The target is the SANT/Myb domain from Hexamita inflata.

Target sequence: MDVFNKQLQSVYLLTQIEELQKQILDLKTQRSSKTQQPALESKTKRSRWTSQEDQKLLQLVKKHGVRSYAFLAEQMQDKLPDQVYFKIRYLKQLYQNSKEDSRVCNQYKDWFSFLSQCM

Starting minibinder sequence: SERAKRRLLERYERALDELMKRPAKDADEFRVAAVKTRVMRRVMRKLERVEPISLKEIVAELRRYLDEEDVDDVLDDINELLSEYREILLQ

In silico complex, binder last:
């Protein structure tokens, strides 16, 4: 009884896969035939960071910590919480990679100095 | 067979690990890789556990972080995983 009938599980999965693939096809077909959908809402395209913004975020993190991405984004003014979140994750990964590879440029040296004290 | 399913999912897991190890040139490129990896792993786990998968929720998450071109690329990758998994189930 613990072992569910493999045939029933396979039928369930096959049915689900067929439905998912139909939904994916329908989505792509709808977008193809309606090319007038302007991407008016893409705020994620505004995630480019200037050196001044990088330094501003560093000072905010030093002063307040990383307890609320919404708070940090509010202080940055034109960044969304998710943009702040992914920027910080990127910097942490880049710092870890820099410990194995000395190719890292001086663009983030102040961030890396800070991260070396926190990690 | 169960062995074939496990080998397929392990191959995808290794590919996702390599995607995340690849140096990203900026935070945008990193975001695309991170979101793709998270969503692909979710689909893989639900297939393995025989759990319901909601495309509506997946598309909503992808659109929150990615532009439509990247959304389509992830959906293509999901579709390929589903096709390969389906072929194993039909054996």

All structures and binding changes described here are a computational model's predictions, not measurements.

## Mutant 1: Proline in a loop

What does A24R/D26A/I53P/S83Q do to the starting binder, the initial parent?

Prediction: It is predicted to diminish binding sharply. In the parent, binder A24, I53 and S83 hydrogen-bond to target Y90, Q16 and Q21, respectively, while D26 is peripheral. The mutant cannot be placed reliably on the target. Proline may distort the loop beside target Q16, but no single swap can be blamed.

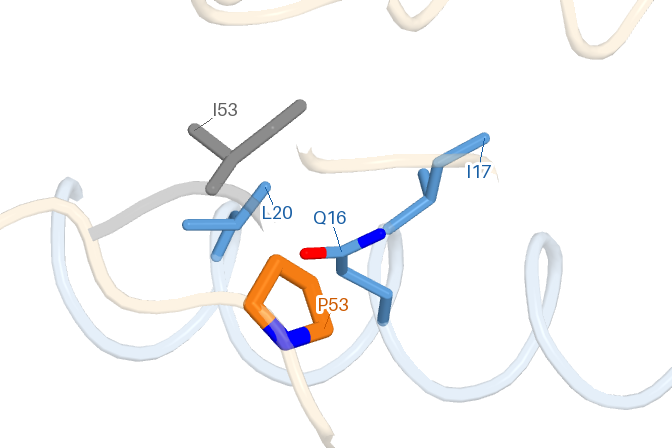
I53P overlaid on the parent's pose, with the old side chain gray, the new one orange and target Q16, I17 and L20 blue. Each close-up shows one of several predicted models, with close polar atoms joined by dashes; the discussion ignores those that don't recur across predictions.

## Mutant 2: Along helix 4

How does the binder respond to E68D/N79L?

Prediction: Predicted binding is essentially unchanged. The shorter acid at binder position 68 loses the salt bridge to target R31. Binder N79 and S83 no longer supply hydrogen bonds to target Q21, but the new leucine rests against target Q21 and I24. Added nonpolar contact may offset the polar losses. The parent stays.

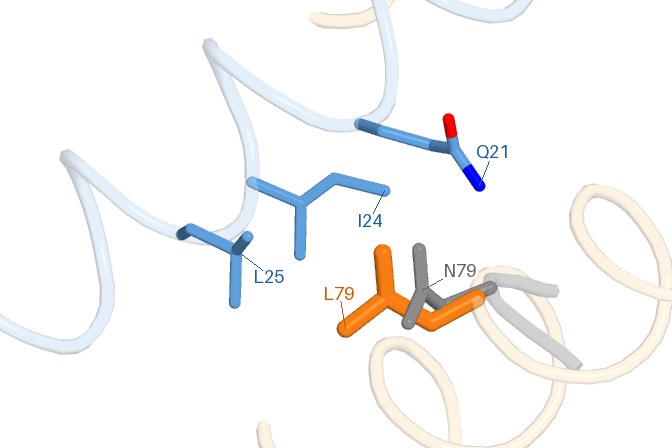
N79L beside target Q21, I24 and L25.

## Mutant 3: Helix 1 and the loops

What follows from E2D/A24L/D26N/I53R?

Prediction: The mutant is predicted to bind more weakly, and it sits differently on the target. Binder residue 24 leaves target Y90 for F86 and Q93, while arginine at 53 gives up isoleucine's hold on target Q16 and L20. A charged side chain probably suits that leucine surface poorly. Binder positions 2 and 26 contribute little contact before or after.

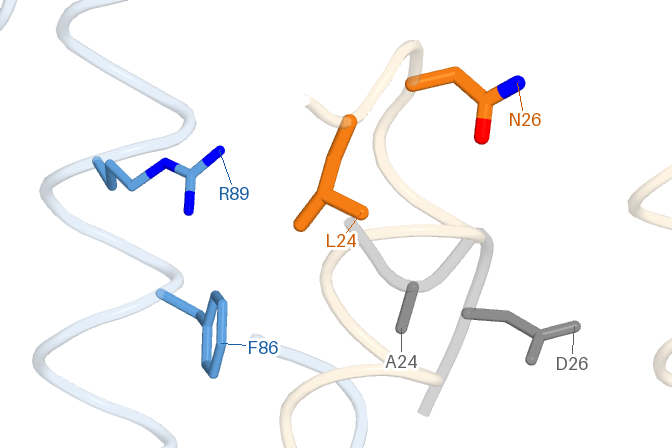
A24L and D26N near target F86 and R89, with the parent overlaid on the new pose.

## Mutant 4: Smaller side chains

What happens with R31S/I53A in the binder?

Prediction: The predicted effect is strongly negative, and no dependable binding arrangement emerges. In the parent, binder R31 lies against target F86, and binder I53 against target Q16 and L20. Trimming both plausibly removes support from separate patches at once.

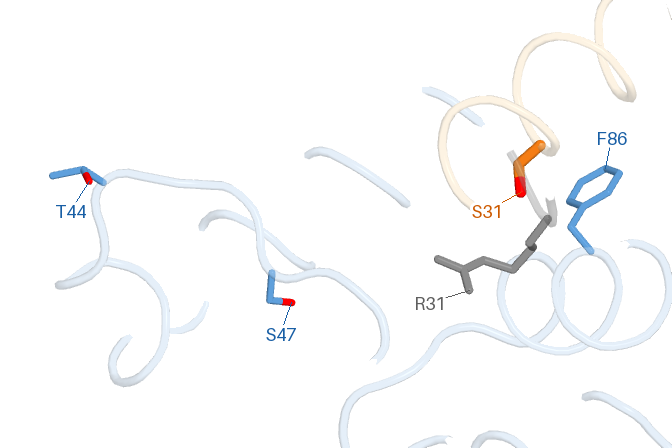
Binder R31S with target T44, S47 and F86.

## Mutant 5: Isoleucines in helices 3 and 4

Does Y65I/N79I change binding?

Prediction: Modelled binding stays about level, and the parent is kept. Binder residue 65 loses touch with target D82 and F86. Binder I79 keeps the backbone hydrogen bond to target Q21 and adds nonpolar contact with target I24 and L25, which may compensate.

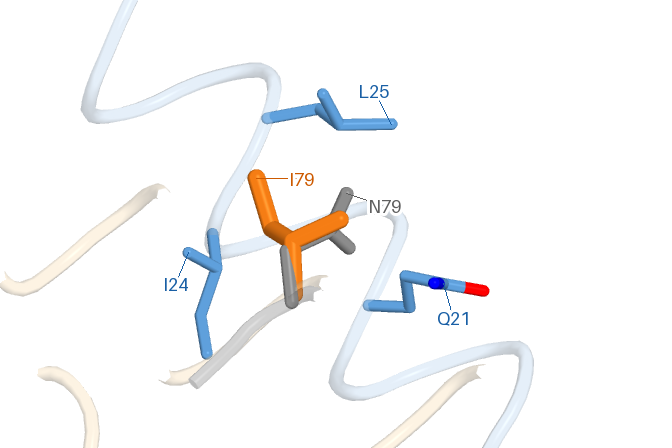
N79I alongside target Q21, I24 and L25.

## Mutant 6: Resizing nonpolar residues

How does E2Q/F30W/V50F/L55V compare with the parent?

Prediction: It is predicted to bind about as tightly and is not adopted. Binder W30 still meets target F86, R89 and Y90, though no longer Q93, and binder F50 covers target Q9, Y12 and L13 as valine does. Binder V55 trades target L27 for L20, while position 2 stays marginal. These sites seem to accept some variation in nonpolar size.

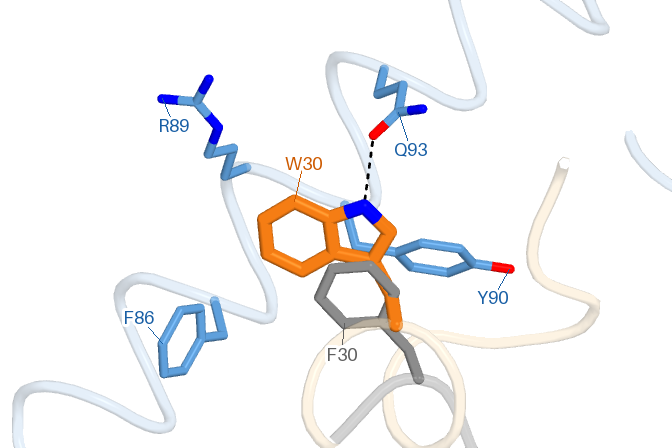
F30W among target F86, R89, Y90 and Q93.

## Mutant 7: Changing polarity

What is the effect of F30N/E51L/D67E/L75S?

Prediction: These swaps are predicted to impair binding severely, leaving the binder's position uncertain. In the parent, binder F30 nestles against target F86 and Y90, and binder L75 touches target I24. Small polar replacements probably serve those hydrophobic surfaces badly. The swaps at binder E51, whose backbone bonds to target Q16, and at the peripheral D67 could also contribute.

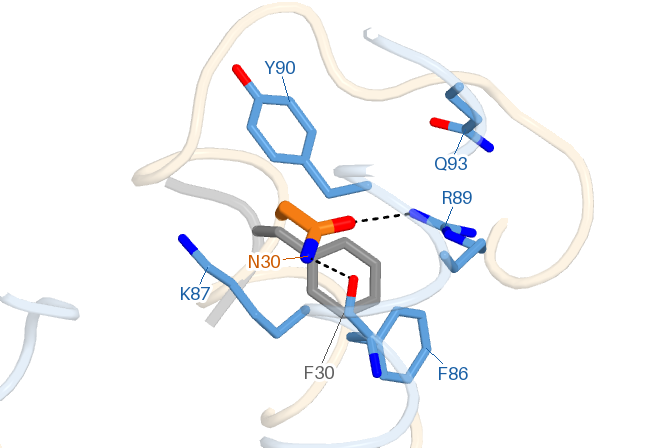
F30N with target F86, K87, R89, Y90 and Q93.

## Mutant 8: Replacing arginines

Where does R64K/R86I leave the binder?

Prediction: The predicted effect is roughly neutral, so the parent remains. Lysine at binder position 64 does not maintain arginine's salt bridge to target D82. Binder I86 keeps contact with target I17 and also reaches L14, a reasonable chemical match that brings no net gain in this pairing.

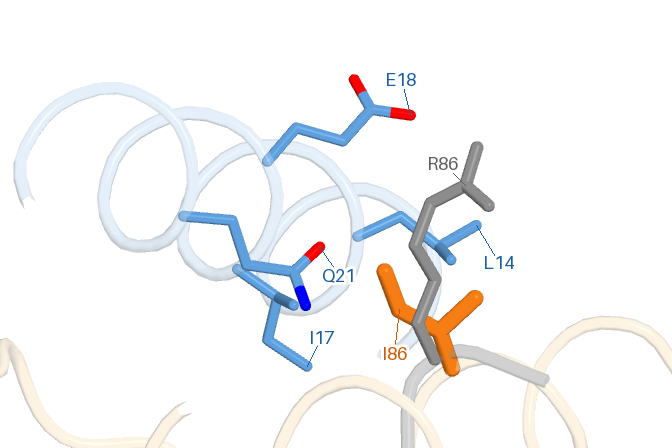
R86I near target L14, I17, E18 and Q21.

## Mutant 9: Similar shapes in helix 4

Does D76N/L90V make a difference?

Prediction: Little change in binding is predicted, and neither swap is kept. Binder N76 hydrogen-bonds to target K28 in place of a salt bridge, and binder V90 still reaches target L14. Both replacements appear to preserve enough of the original interaction.

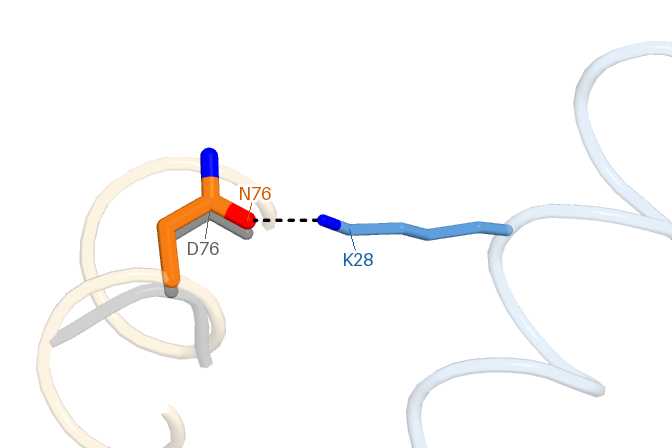
D76N next to target K28.

## Mutant 10: Glutamine and phenylalanine

What does R31Q/D67F do in the binder?

Prediction: The pair is predicted to boost binding, and this mutant becomes the parent. Binder Q31 stays against target F86 and adds a hydrogen bond to target D82. Whereas binder D67 only grazes target K45, the phenylalanine lies along the target loop at R46, S47 and R48. Binder E69 also gains a salt bridge to target R48, and the backbone of binder Y65 bonds to target R46.

An aromatic ring can lie against long arginine side chains, which may help secure this loop, but neither swap is tested alone.

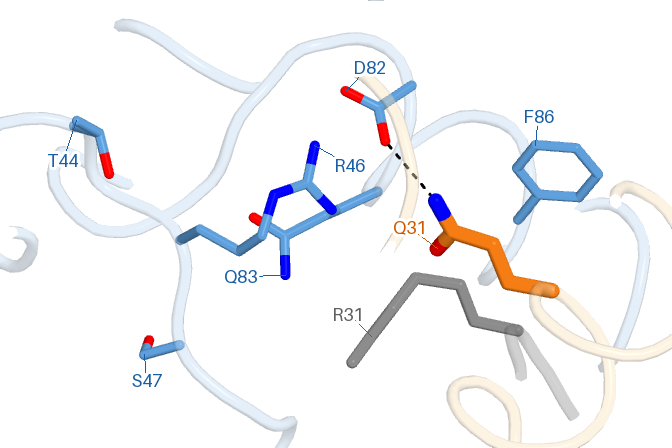
Binder R31Q with target R46, S47, D82, Q83 and F86.

## Mutant 11: Glutamates and a proline

How does A4E/D17E/R42E/E68P fare on this parent?

Prediction: The mutant is predicted to bind more tightly, and all four swaps carry forward into the new parent. None of these binder positions touches the target consistently before or after, so contacts do not explain the gain. Extra negative charge might suit the target's basic patches, or proline might steady the start of binder helix 4.

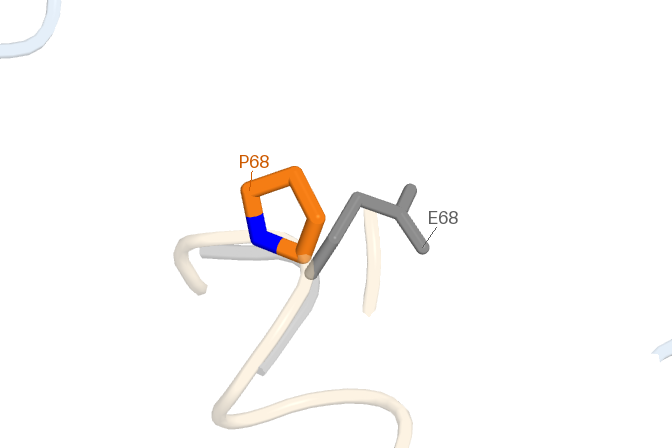
E68P, with no target residue near enough to be shown.

## Mutant 12: Neighbouring pairs

What comes of A24E/K25M/Y65L/L66F?

Prediction: Much weaker binding is predicted. Binder E24 loses alanine's contact and backbone hydrogen bond with target Y90, although binder M25 keeps its own backbone bond there. Binder L65 loses the bond to target R46, and F66 finds no lasting partner. With binder F30 also parting from target F86, the cost may reflect a general loosening of this region.

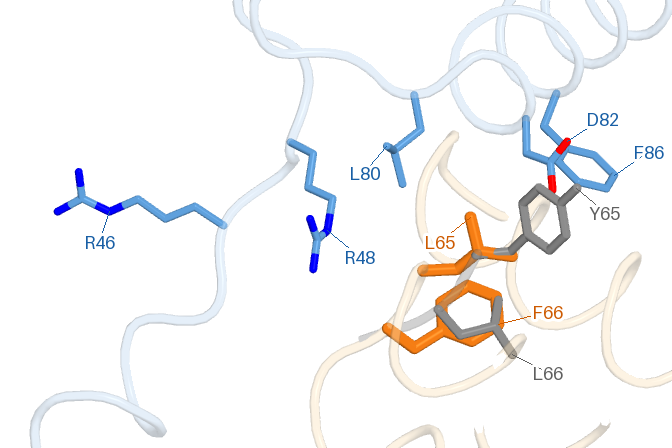
Y65L and L66F with target R46, R48, L80, D82 and F86.

## Mutant 13: Charges and rings

How does E17D/Q31K/A34F/F67D affect binding?

Prediction: It is predicted to diminish binding. Binder D67 forms a salt bridge with target R46 but gives up the ring's broader coverage of that loop. Binder K31 bonds to the backbone of target K45 instead of to D82. Binder F34 adds contact with target R89, and D17 stays off the interface. The new interactions apparently fail to repay those lost.

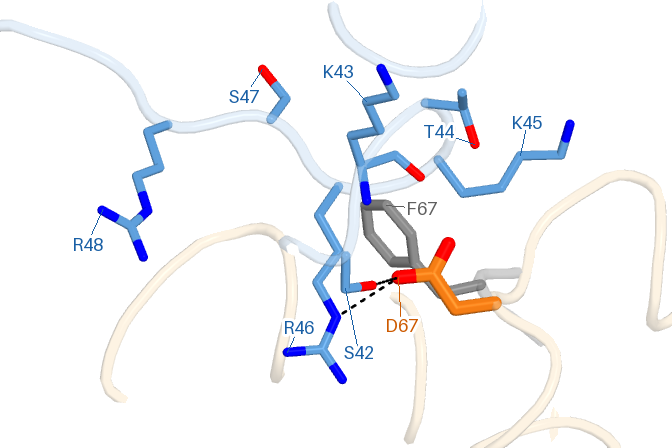
F67D beside the target stretch from S42 to R48.

## Mutant 14: Across the binding face

What is the result of D28F/F30M/I53L/L55S?

Prediction: The predicted effect is large and negative. Binder F28 lacks aspartate's hydrogen bond to the backbone of target W49, and binder S55 bonds to target Q23 but abandons I24 and L27. Binder M30 keeps most of the parent's contacts and L53 keeps them all. That suggests, without isolating them, that positions 28 and 55 matter more here.

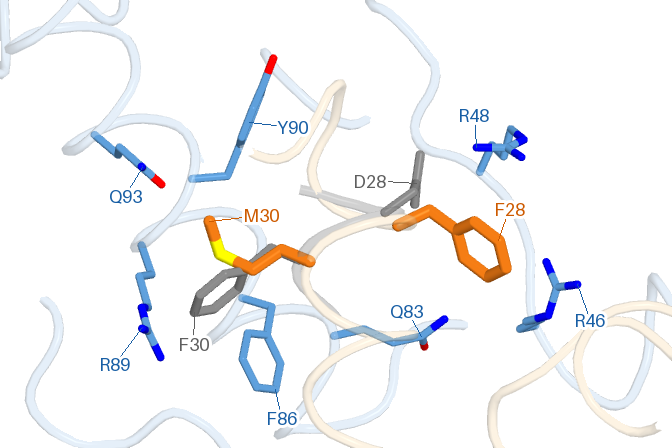
F30M and D28F near target R46, R48, F86, R89 and Y90.

## Mutant 15: Exchanging charged residues

Does K25M/R64G/D72H/R86M shift the balance?

Prediction: Computed binding holds about steady, and the parent is retained. Binder M25 and G64 preserve hydrogen bonds to target Y90 and R46, presumably because these use the binder's backbone. Binder H72 exchanges a salt bridge to target R31 for contact with K28, and binder M86 reaches target L14 as well as I17.

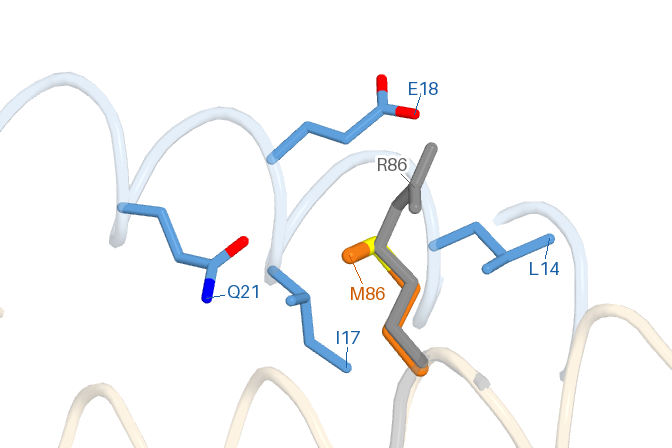
R86M alongside target L14, I17, E18 and Q21.

## Mutant 16: Aromatics in helix 2

What happens on introducing A27Y/D28W/L47Y/P52T?

Prediction: This set is predicted to impair binding greatly. Binder Y27 touches more of the target than alanine does, but W28 loses the bond to target W49, and binder Y47 loses target I17. The faint contact at binder position 52 also disappears. Binder A24 and K25 release target Y90, suggesting that the bulky rings displace their loop.

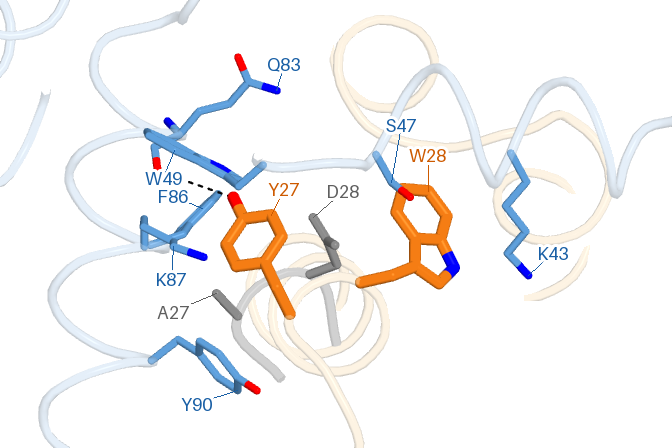
A27Y and D28W among target K43, S47, W49, F86, K87 and Y90.

## Mutant 17: Polar swaps and a tryptophan

How does the binder take D26Q/A27S/P52D/Y65W?

Prediction: It is predicted to bind more weakly, in a shifted position. Binder Q26 meets target R48 and T50, binder S27 hydrogen-bonds to target W49, D54 and K87, and binder D52 bonds to target Y12. Binder residue 65 moves from target R46 and D82 to R89, Y90 and Q93, while the backbone bonds to target Y90 vanish. New hydrogen bonds seem a poor substitute for the parent's fit.

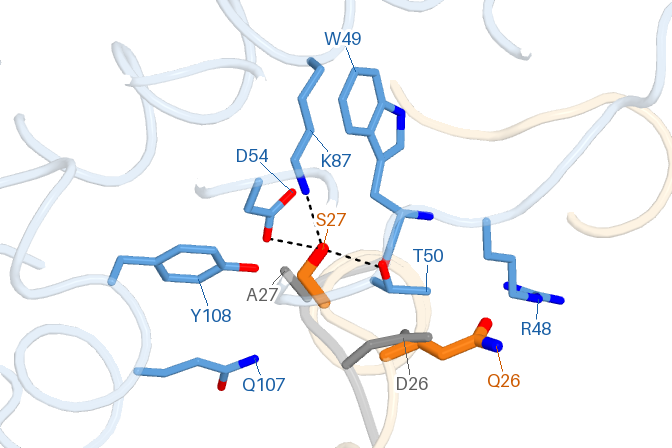
A27S and D26Q near target R48, W49, T50, D54, K87 and Y108, with the parent overlaid on the new pose.

## Mutant 18: Histidine and aspartate

What does A34H/E69D bring?

Prediction: The predicted effect is negative. Binder D69 loses the salt bridge to target R48, perhaps because aspartate has less reach than glutamate. Binder H34 still touches target F86, but its bulk may disturb nearby binder Q31, whose bond to target D82 is lost.

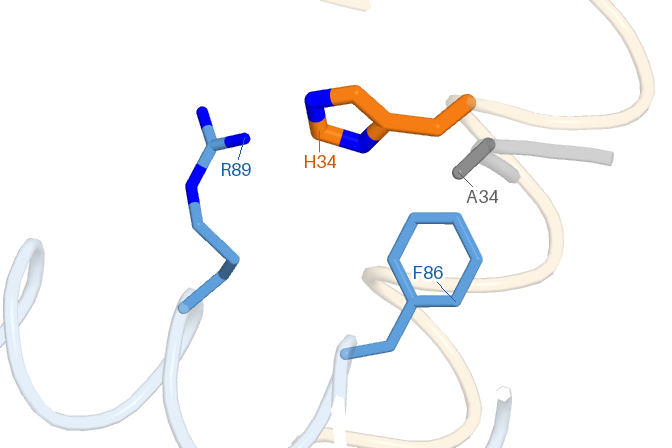
A34H beside target F86 and R89.

## Mutant 19: Facing the target's first helix

How does L47W/I53Q/L55W/L89G perform?

Prediction: The mutant is predicted to bind far more weakly. Both tryptophans find partners, binder W47 at target L13 and I17, and binder W55 at target L20, Q23 and I24. However, binder Q53 loses target Q16 and L20, and binder G89 leaves target S10, L13 and L14. Extra bulk in some places apparently cannot replace nonpolar coverage in others.

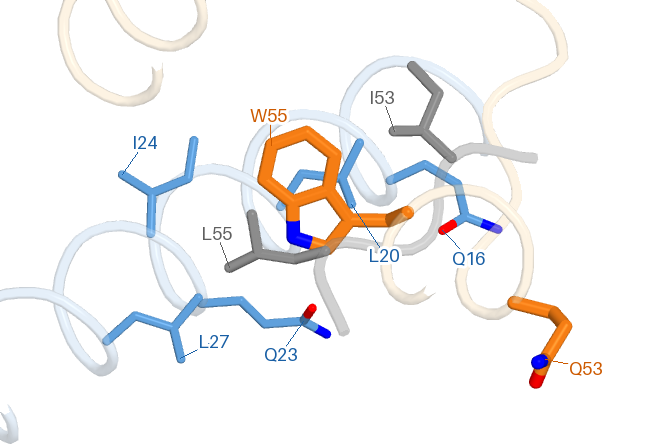
L55W and I53Q with target Q16, L20, Q23, I24 and L27.

## Which design comes out best?

Mutant 11 does, and it is predicted to bind far more tightly than the starting binder. It combines R31Q/D67F with A4E/D17E/R42E/E68P.

Final sequence: SEREKRRLLERYERALEELMKRPAKDADEFQVAAVKTRVMREVMRKLERVEPISLKEIVAELRRYLFPEDVDDVLDDINELLSEYREILLQ

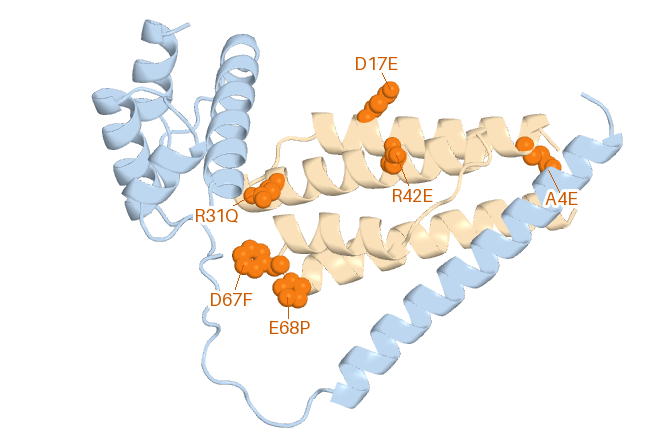
The final complex, with the target pale blue, the binder pale orange and side chains that differ from the start as orange spheres.

## What does this target want from a binder?

The predictions favor continuous nonpolar coverage of target L13, L14, I17, L20, I24 and L27, supplied by binder L47, V50, I53, L55, L82, L89 and L90. Some resizing is tolerated at binder positions 50, 55 and 90. Every mutant that alters binder I53 fares worse, though always with other swaps present. Binder position 79 accepts polar or aliphatic side chains, and the salt bridges from 72 and 76 appear replaceable.

Around target F86 and Y90, the predictions favor an aromatic residue at binder position 30 and alanines at 24, 27 and 34, with the backbone of 24 and 25 bonded to target Y90. Binder Q31 and F67, introduced together, engage target D82 and the loop from R46 to R48, supported by the binder acids D28 and E69. Away from the interface, binder E4, E17, E42 and P68 are favored as a group.

The predictions argue against polar or tiny replacements for the main hydrophobic residues, bulky groups at those alanines or at binder D28, and new contacts that come at the expense of the backbone bonds to target Y90.